# Designing a nanobody against a DUF2185 protein

The target is the DUF2185 domain-containing protein from Nocardioides bruguierae.

Target sequence: MDEEHGAETDPRTDPRTGAGLGVSVSRRVHEGERPGYVVRDEPLGPHDSGWQLLVGDETPAELDDPFAIAVLPLAEVARRWPALAAVLRDGPLGGEWVRDAASGRYVPRPGEA

Starting nanobody, numbered sequentially: QVQLVESGGGLVQAGGSLRLSCAASGSGYIIEAMGWYRQAPGKQREVVATSSILGLTNYADSVKGRFTISRDNDKNTVDLQMNNLKPEDTADYYCRASATRNYEPTEDYWGQGTQVTVSS

Predicted complex (target, then binder):
Amino acid sequence: MDEEHGAETDPRTDPRTGAGLGVSVSRRVHEGERPGYVVRDEPLGPHDSGWQLLVGDETPAELDDPFAIAVLPLAEVARRWPALAAVLRDGPLGGEWVRDAASGRYVPRPGEA
Amino acid sequence: QVQLVESGGGLVQAGGSLRLSCAASGSGYIIEAMGWYRQAPGKQREVVATSSILGLTNYADSVKGRFTISRDNDKNTVDLQMNNLKPEDTADYYCRASATRNYEPTEDYWGQGTQVTVSS
């Protein structure tokens, strides 16, 4: 979804301008692969939401390199992927969610709370 | 356009310390990742330390425990504190930044480099 929107990113909510919270997005997801795996980890800093959007089979090299990870504002992520809105609002630290192909919904992984 | 200006290089004796600084500027650009790379004569450029705007950091094994990257997101600067320097750290050090401008693809920018020479 690279279409232009009626509104630009609001600098008051953009962590890349020092405001708001950011989501880490793998290069593969940023470049067009659908998010298949979503994680909420401990934030790395004051503008990190702790959320990560992945395809689900990324290598450690794809995840550990700051130049291989894109950062999107949390508000923008919720708009781009409406199916994630509830997870992003309510999901607890340490949670993991997998996209169910049949429903398109993101469901918690068993055994991870 | 994004411009990267490095400073802080020089000649230092082994065991000494230097601090490199890199400032990124570019009206309308958002700087995402920043980091330091180095190239010694006859070798390929290699990563030294990198940092994301959210706080993810990565270090080459050869510098872990001796080098520390720090980033100021308000000023778009990235510093590299280099302690316990060794002759093997002698190289040209280059700042790298990734940047984007309003829904345009992310682009990489490189500084001109700053020389670090560590004498024994």

All structures and outcomes here are computed predictions, not measurements of binding.

## Design 1: Gly35→Ser and Ser98→Tyr

Problem: Binder Gly35 grazes target Phe67, and binder Ser98 packs against it. How do serine and tyrosine, respectively, fare?

Solution: The pair is strongly disfavored by the calculation, so the starting nanobody remains the parent, the design on which substitutions are made. No reliable pose emerges; either larger residue may crowd Phe67.

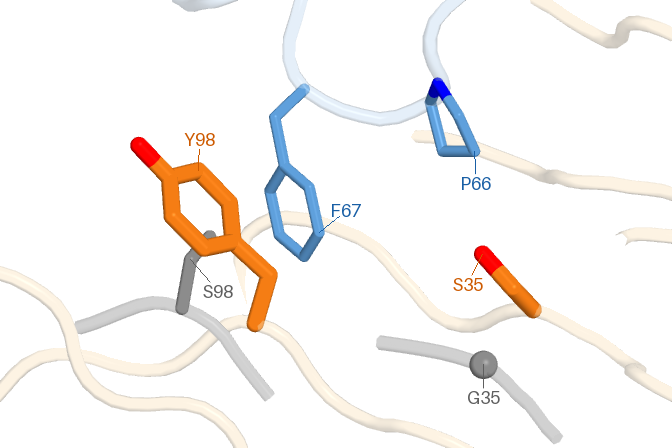
Gly35→Ser and Ser98→Tyr near target Pro66 and Phe67, with old side chains gray, new ones orange and target residues blue. These views use one predicted model apiece and draw its polar contacts as dashes; the text goes by what most predictions agree on, which may be fewer bonds.

## Design 2: Tyr29→Phe

Problem: Binder Tyr29, in CDR1, has no stable target contact. What does removing its hydroxyl do?

Solution: The design is predicted to bind much more weakly. Phenylalanine finds no partner either, so contacts do not explain the loss.

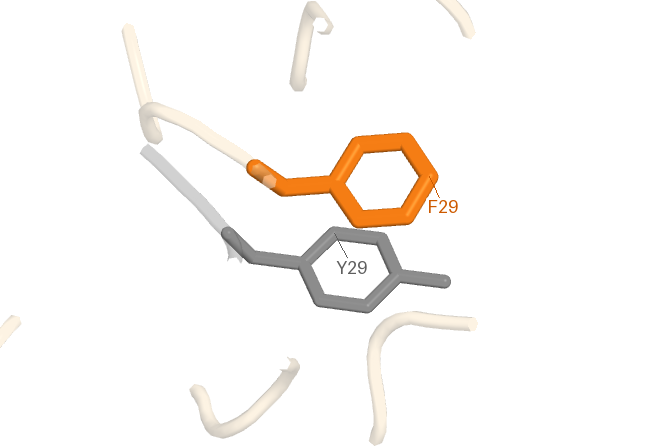
Tyr29→Phe, with no target residue close enough to draw.

## Design 3: Pro105→Tyr

Problem: Binder Pro105, in CDR3, makes no lasting target contact. How does tyrosine compare?

Solution: It is favored by the calculation and joins the parent. Tyr105 also lacks steady contacts, but the pose shifts: binder Tyr103 gains a backbone hydrogen bond to target His30 and packing against target Pro73, while binder Ile30 leaves target Arg16. Removing proline may let the loop settle differently.

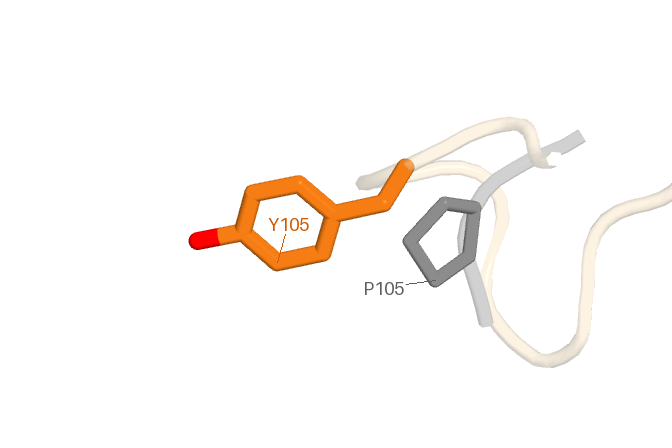
Pro105→Tyr, with no target residue in drawing range.

## Design 4: Thr50→Lys and Leu56→Ile

Problem: In CDR2, binder Thr50 rests against target Pro66 and Phe67, and binder Leu56 against Pro66. What happens with lysine and isoleucine?

Solution: The design is far inferior by the score and has no dependable pose. A long, charged lysine may suit this nonpolar patch poorly, though isoleucine's different branching could also matter.

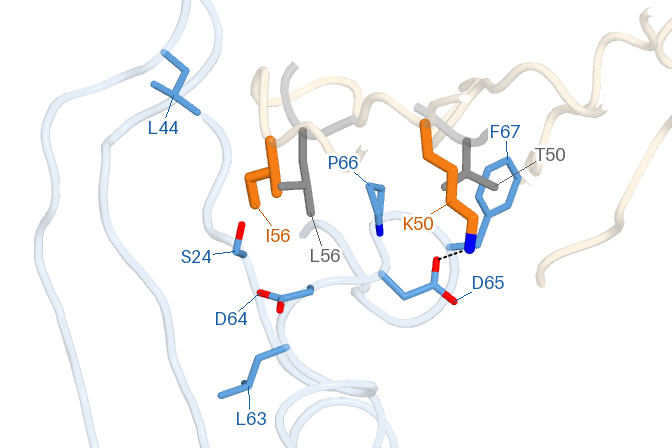
Thr50→Lys and Leu56→Ile near target Leu44, Pro66 and Phe67.

## Design 5: Ile31→Leu

Problem: Binder Ile31, in CDR1, has no consistent target partner. Does leucine behave differently?

Solution: It is expected to reduce affinity sharply, and placement becomes uncertain. Contacts offer no explanation; isoleucine might support the loop's shape.

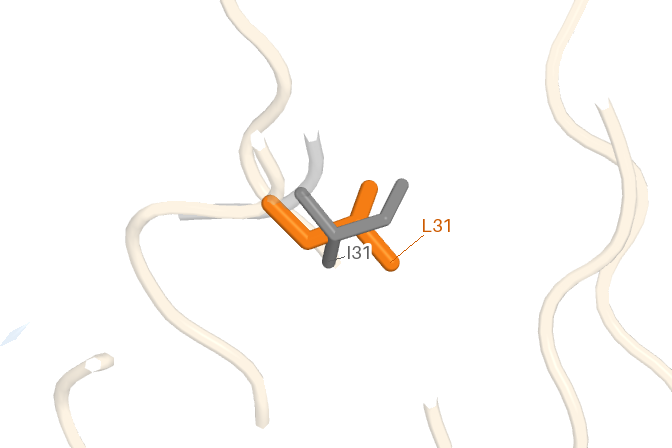
Ile31→Leu laid onto the parent's pose, with no target residue nearby.

## Design 6: Ala33→Leu

Problem: Binder Ala33, in CDR1, sits against target Pro66 and Phe67. What does a larger hydrophobic residue do?

Solution: The design is predicted to bind more weakly. Leu33 keeps Phe67 but loses Pro66. In the shifted pose, binder Leu56 also leaves Pro66, and binder Asn58 loses its hydrogen bond to the target Asp64 backbone. Despite new contacts elsewhere, the bulk seems to displace CDR2.

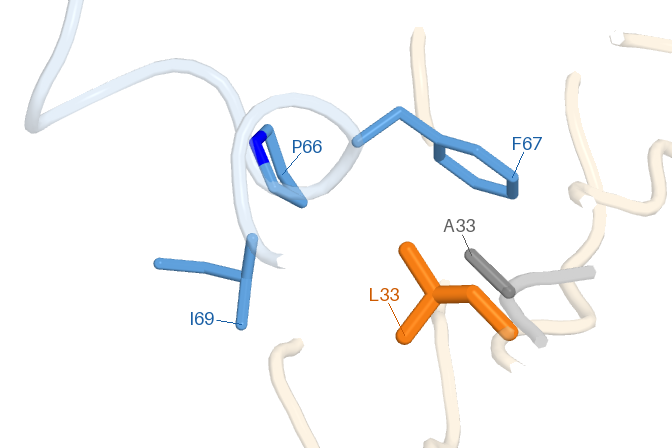
Ala33→Leu near target Pro66, Phe67 and Ile69.

## Design 7: Thr50→Val and Arg96→Trp

Problem: Binder Thr50 contacts target Pro66 and Phe67, and binder Arg96, in CDR3, also meets Phe67. How do valine and tryptophan fare?

Solution: The calculation strongly disfavors them and finds no convincing pose. The lost hydroxyl or the bulky indole could be responsible.

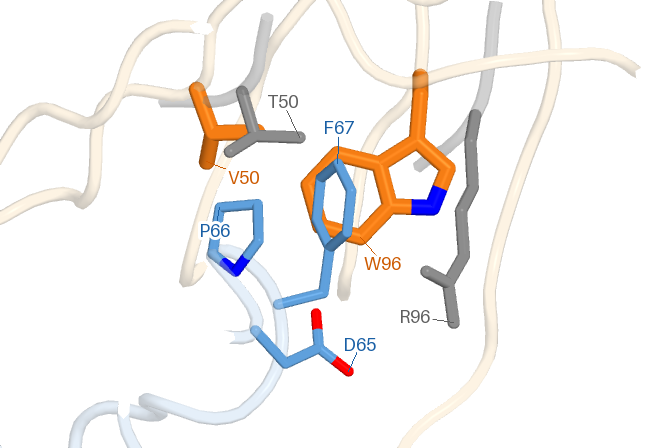
Thr50→Val and Arg96→Trp near target Asp65, Pro66 and Phe67.

## Design 8: Gly28→Pro and Gly35→Asp

Problem: In the binder's CDR1, Gly28 lacks steady contacts and Gly35 brushes target Phe67. What follows from replacing both glycines?

Solution: Predicted binding is far weaker, with no settled pose. Proline may strain the loop, or aspartate may bury a charge beside Phe67.

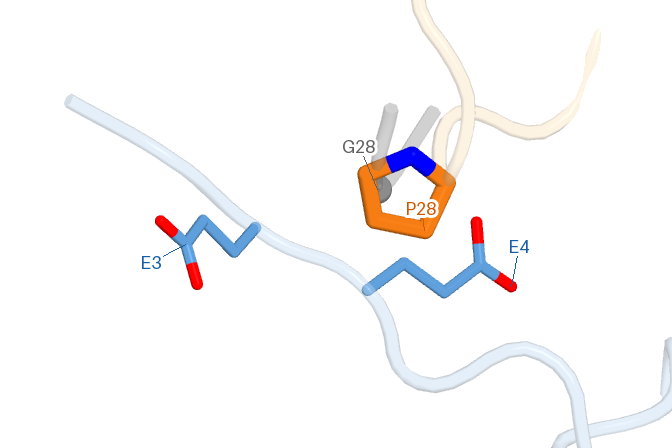
Gly28→Pro laid onto the parent's pose, near target Glu3 and Glu4.

## Design 9: Thr106→Phe

Problem: Binder Thr106, in CDR3, lightly touches target His30. What does an aromatic ring do here?

Solution: The design is predicted to bind more tightly and becomes the parent. Phe106 packs against target His30 and Ala70, while binder Glu32 gains contact with target Val71. The ring probably covers surface that threonine cannot reach.

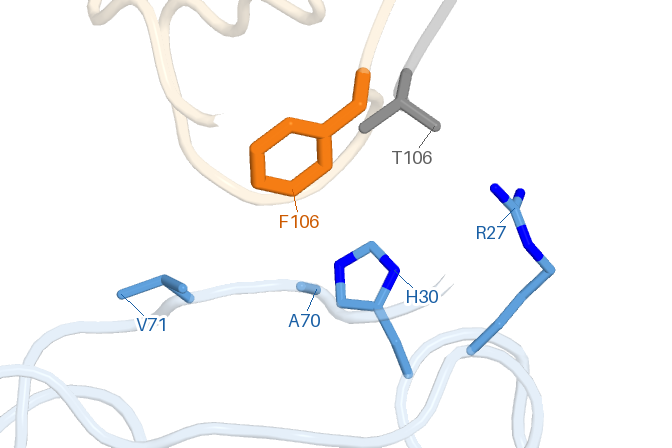
Thr106→Phe near target Arg27, His30, Ala70 and Val71.

## Design 10: Ala33→Val

Problem: Binder Ala33 still meets target Pro66 and Phe67. How does valine compare?

Solution: It is inferior by the score. Val33 retains only Phe67, the pose shifts, and binder Ser52 loses Pro66. As with leucine, there seems to be little room beyond a methyl group.

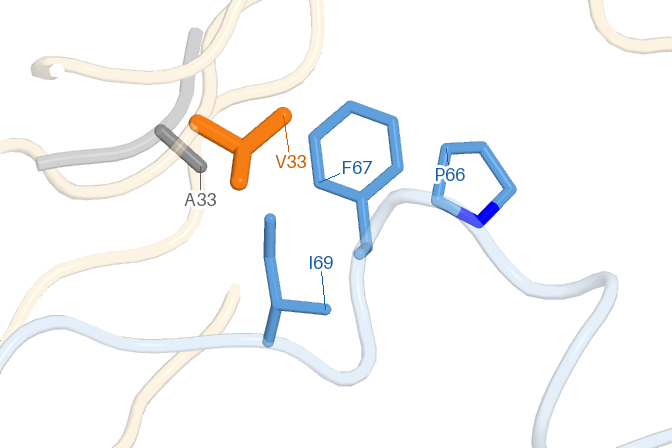
Ala33→Val near target Pro66, Phe67 and Ile69.

## Design 11: Tyr103→Asn and Asp108→Glu

Problem: Binder Tyr103 lies against target Leu72 and Pro73, with backbone hydrogen bonds to target His30 and Arg80. Binder Asp108 grazes target Phe67. What do these CDR3 substitutions do?

Solution: They are expected to reduce affinity. In a shifted pose, Asn103 keeps His30 and Leu72 and hydrogen-bonds to target Arg16, but loses Pro73 and Arg80. Glu108 has no steady partner. Losing the ring is a plausible cause, though neither substitution is tested alone.

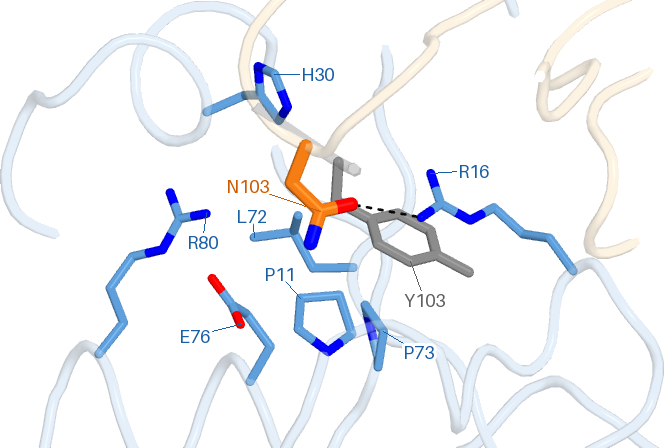
Tyr103→Asn near target Arg16, His30, Leu72, Pro73 and Arg80.

## Design 12: Leu56→Ser

Problem: Binder Leu56 leans on target Pro66. How does a small polar residue fare?

Solution: The design is predicted to bind far more weakly. Ser56 merely brushes target Leu44; as the pose moves, binder Ser52 loses Pro66 and binder Leu54 loses target Gly22. Leucine's nonpolar bulk probably helps anchor CDR2.

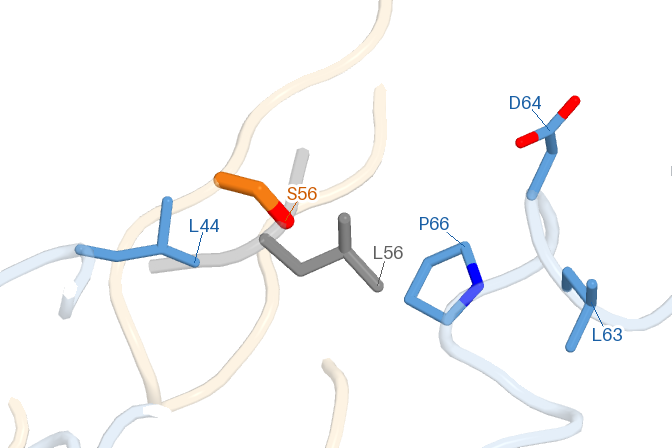
Leu56→Ser near target Leu44, Leu63, Asp64 and Pro66.

## Design 13: Asp108→Tyr

Problem: Binder Asp108 only skims target Phe67. What does tyrosine change?

Solution: The design is about level by the score, and the parent stays. Tyr108 packs against Phe67 and hydrogen-bonds to target Arg27, but binder Ile53 loses target Arg12, perhaps offsetting the gain.

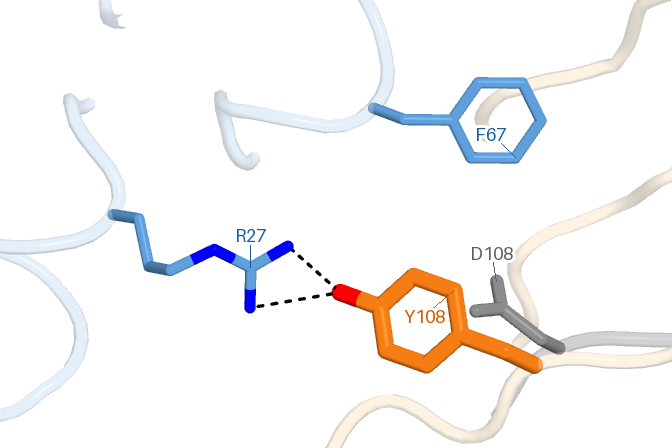
Asp108→Tyr near target Arg27 and Phe67.

## Design 14: Phe106→Leu

Problem: Binder Phe106 covers target His30 and Ala70. How does leucine compare?

Solution: Predicted affinity is essentially unchanged, and Phe106 stays. Leu106 meets target Arg27 and Ala70, suggesting that hydrophobic bulk matters more than aromaticity.

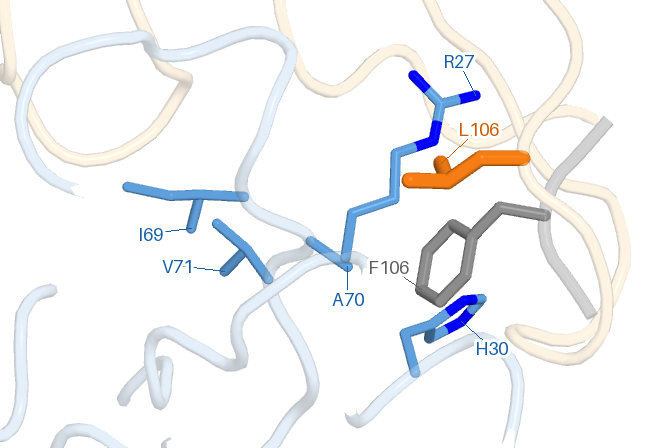
Phe106→Leu near target Arg27, His30 and Ala70.

## Design 15: Ser52→Arg

Problem: Binder Ser52, in CDR2, sits against target Pro66. What happens with arginine?

Solution: It is heavily disfavored by the calculation, leaving no trustworthy pose. The space is probably too confined for a long, charged side chain.

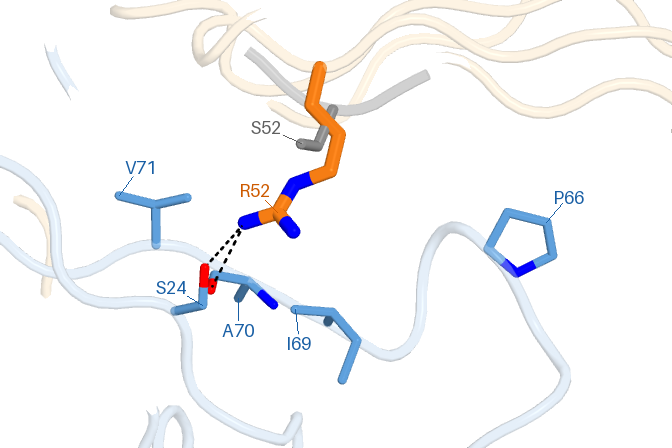
Ser52→Arg near target Ser24, Pro66, Ile69 and Val71.

## Design 16: Met34→Tyr and Arg96→Val

Problem: Binder Met34, in CDR1, grazes target Phe67, while binder Arg96 packs against it. How do tyrosine and valine fare?

Solution: The design is far inferior by the score and cannot be placed reliably. Valine may fall short of Phe67, or tyrosine may disturb the nanobody's core.

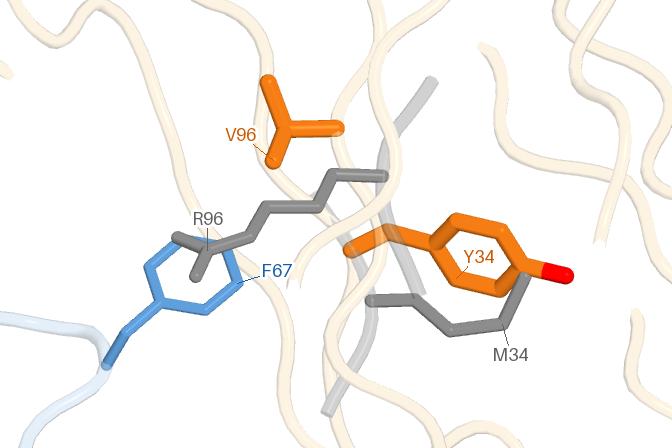
Met34→Tyr and Arg96→Val near target Phe67.

## Design 17: Ser52→Asn and Asn58→His

Problem: In the binder's CDR2, Ser52 contacts target Pro66, and Asn58 now only brushes target Asp64 and Pro66. What do asparagine and histidine do?

Solution: Together they are expected to enhance affinity, and both join the parent. Each keeps its predecessor's contacts, so the gain is unexplained and cannot be assigned to either.

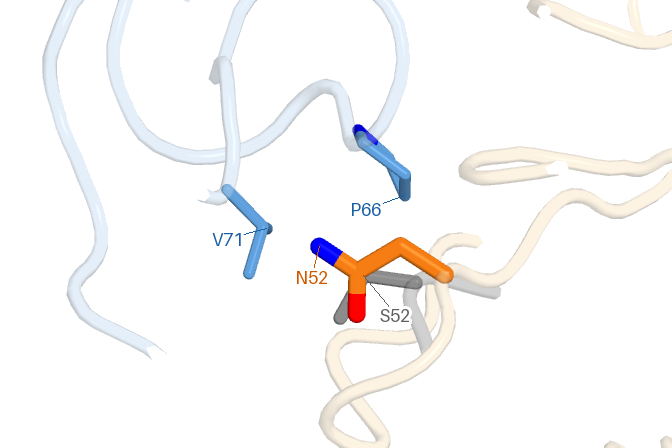
Ser52→Asn near target Pro66 and Val71.

## Design 18: Gly28→Ile

Problem: Binder Gly28 now lightly touches target Glu8. What does isoleucine do there?

Solution: The calculation shows no clear preference, so glycine stays. Ile28 has no stable contact and probably lies outside the interface.

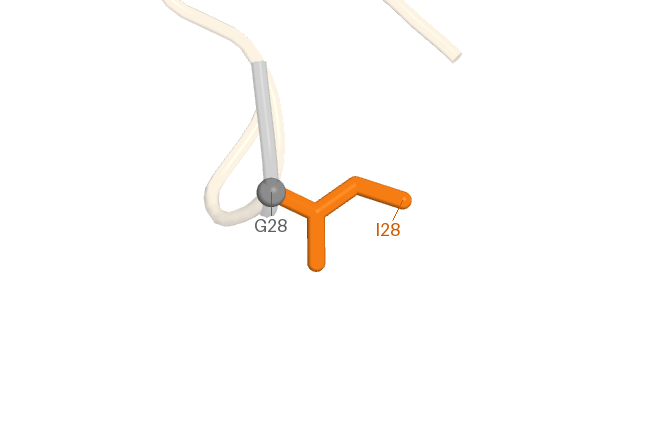
Gly28→Ile, with no target residue close enough to show.

## Design 19: Tyr29→Ala and Glu32→Leu

Problem: In the binder's CDR1, Tyr29 skims target Glu8 and Glu32 rests on target Val71. How do alanine and leucine compare?

Solution: Predicted binding is about the same, and the parent stays. Ala29 has no steady contact and Leu32 only grazes Val71. New packing, of binder His58 against target Pro66 and binder Tyr103 against Val71, may compensate.

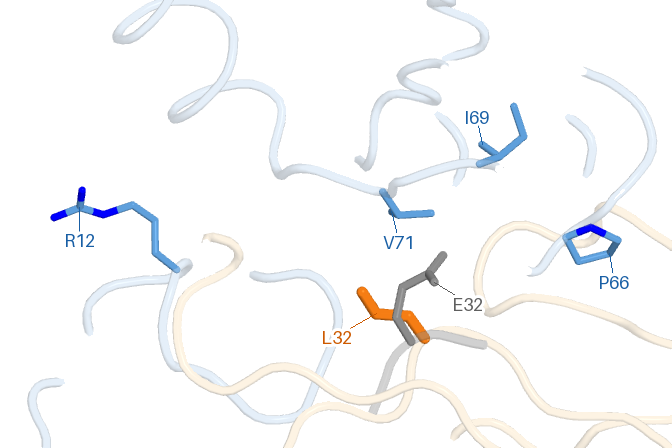
Glu32→Leu near target Arg12, Pro66, Ile69 and Val71.

## Pro105→Tyr, Thr106→Phe, Ser52→Asn and Asn58→His together

Design 17, carrying these substitutions, is the best overall. It is far superior to the start by the score, and its interface is confidently predicted.

Final sequence: QVQLVESGGGLVQAGGSLRLSCAASGSGYIIEAMGWYRQAPGKQREVVATSNILGLTHYADSVKGRFTISRDNDKNTVDLQMNNLKPEDTADYYCRASATRNYEYFEDYWGQGTQVTVSS

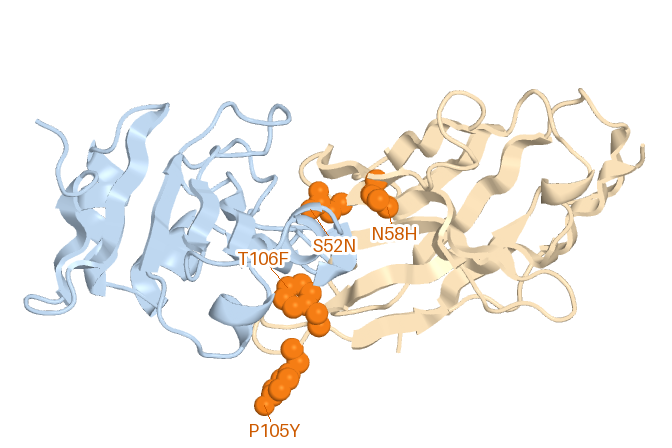
The final complex, with the target pale blue, the binder pale orange and side chains that differ from the start as orange spheres.

The predictions favor a close fit around target Pro66 and Phe67. On the binder, that means small Ala33, hydrophobic Leu56 and a compact polar residue at 52, best as Asn52 paired with His58. Binder Thr50, Arg96 and Ser98 line the same patch; their replacements are disfavored, though tested only in paired substitutions.

Nearby, nonpolar binder Ile53 and Leu54 cover target Val71. In CDR3, the predictions favor Tyr103 against target Leu72 and Pro73, tyrosine over proline at 105, and phenylalanine or leucine at 106 against target Ala70.

They argue against extra bulk at binder position 33, arginine at 52 and serine at 56. Even conservative substitutions without steady target contacts, such as Tyr29→Phe and Ile31→Leu, can carry a large predicted cost.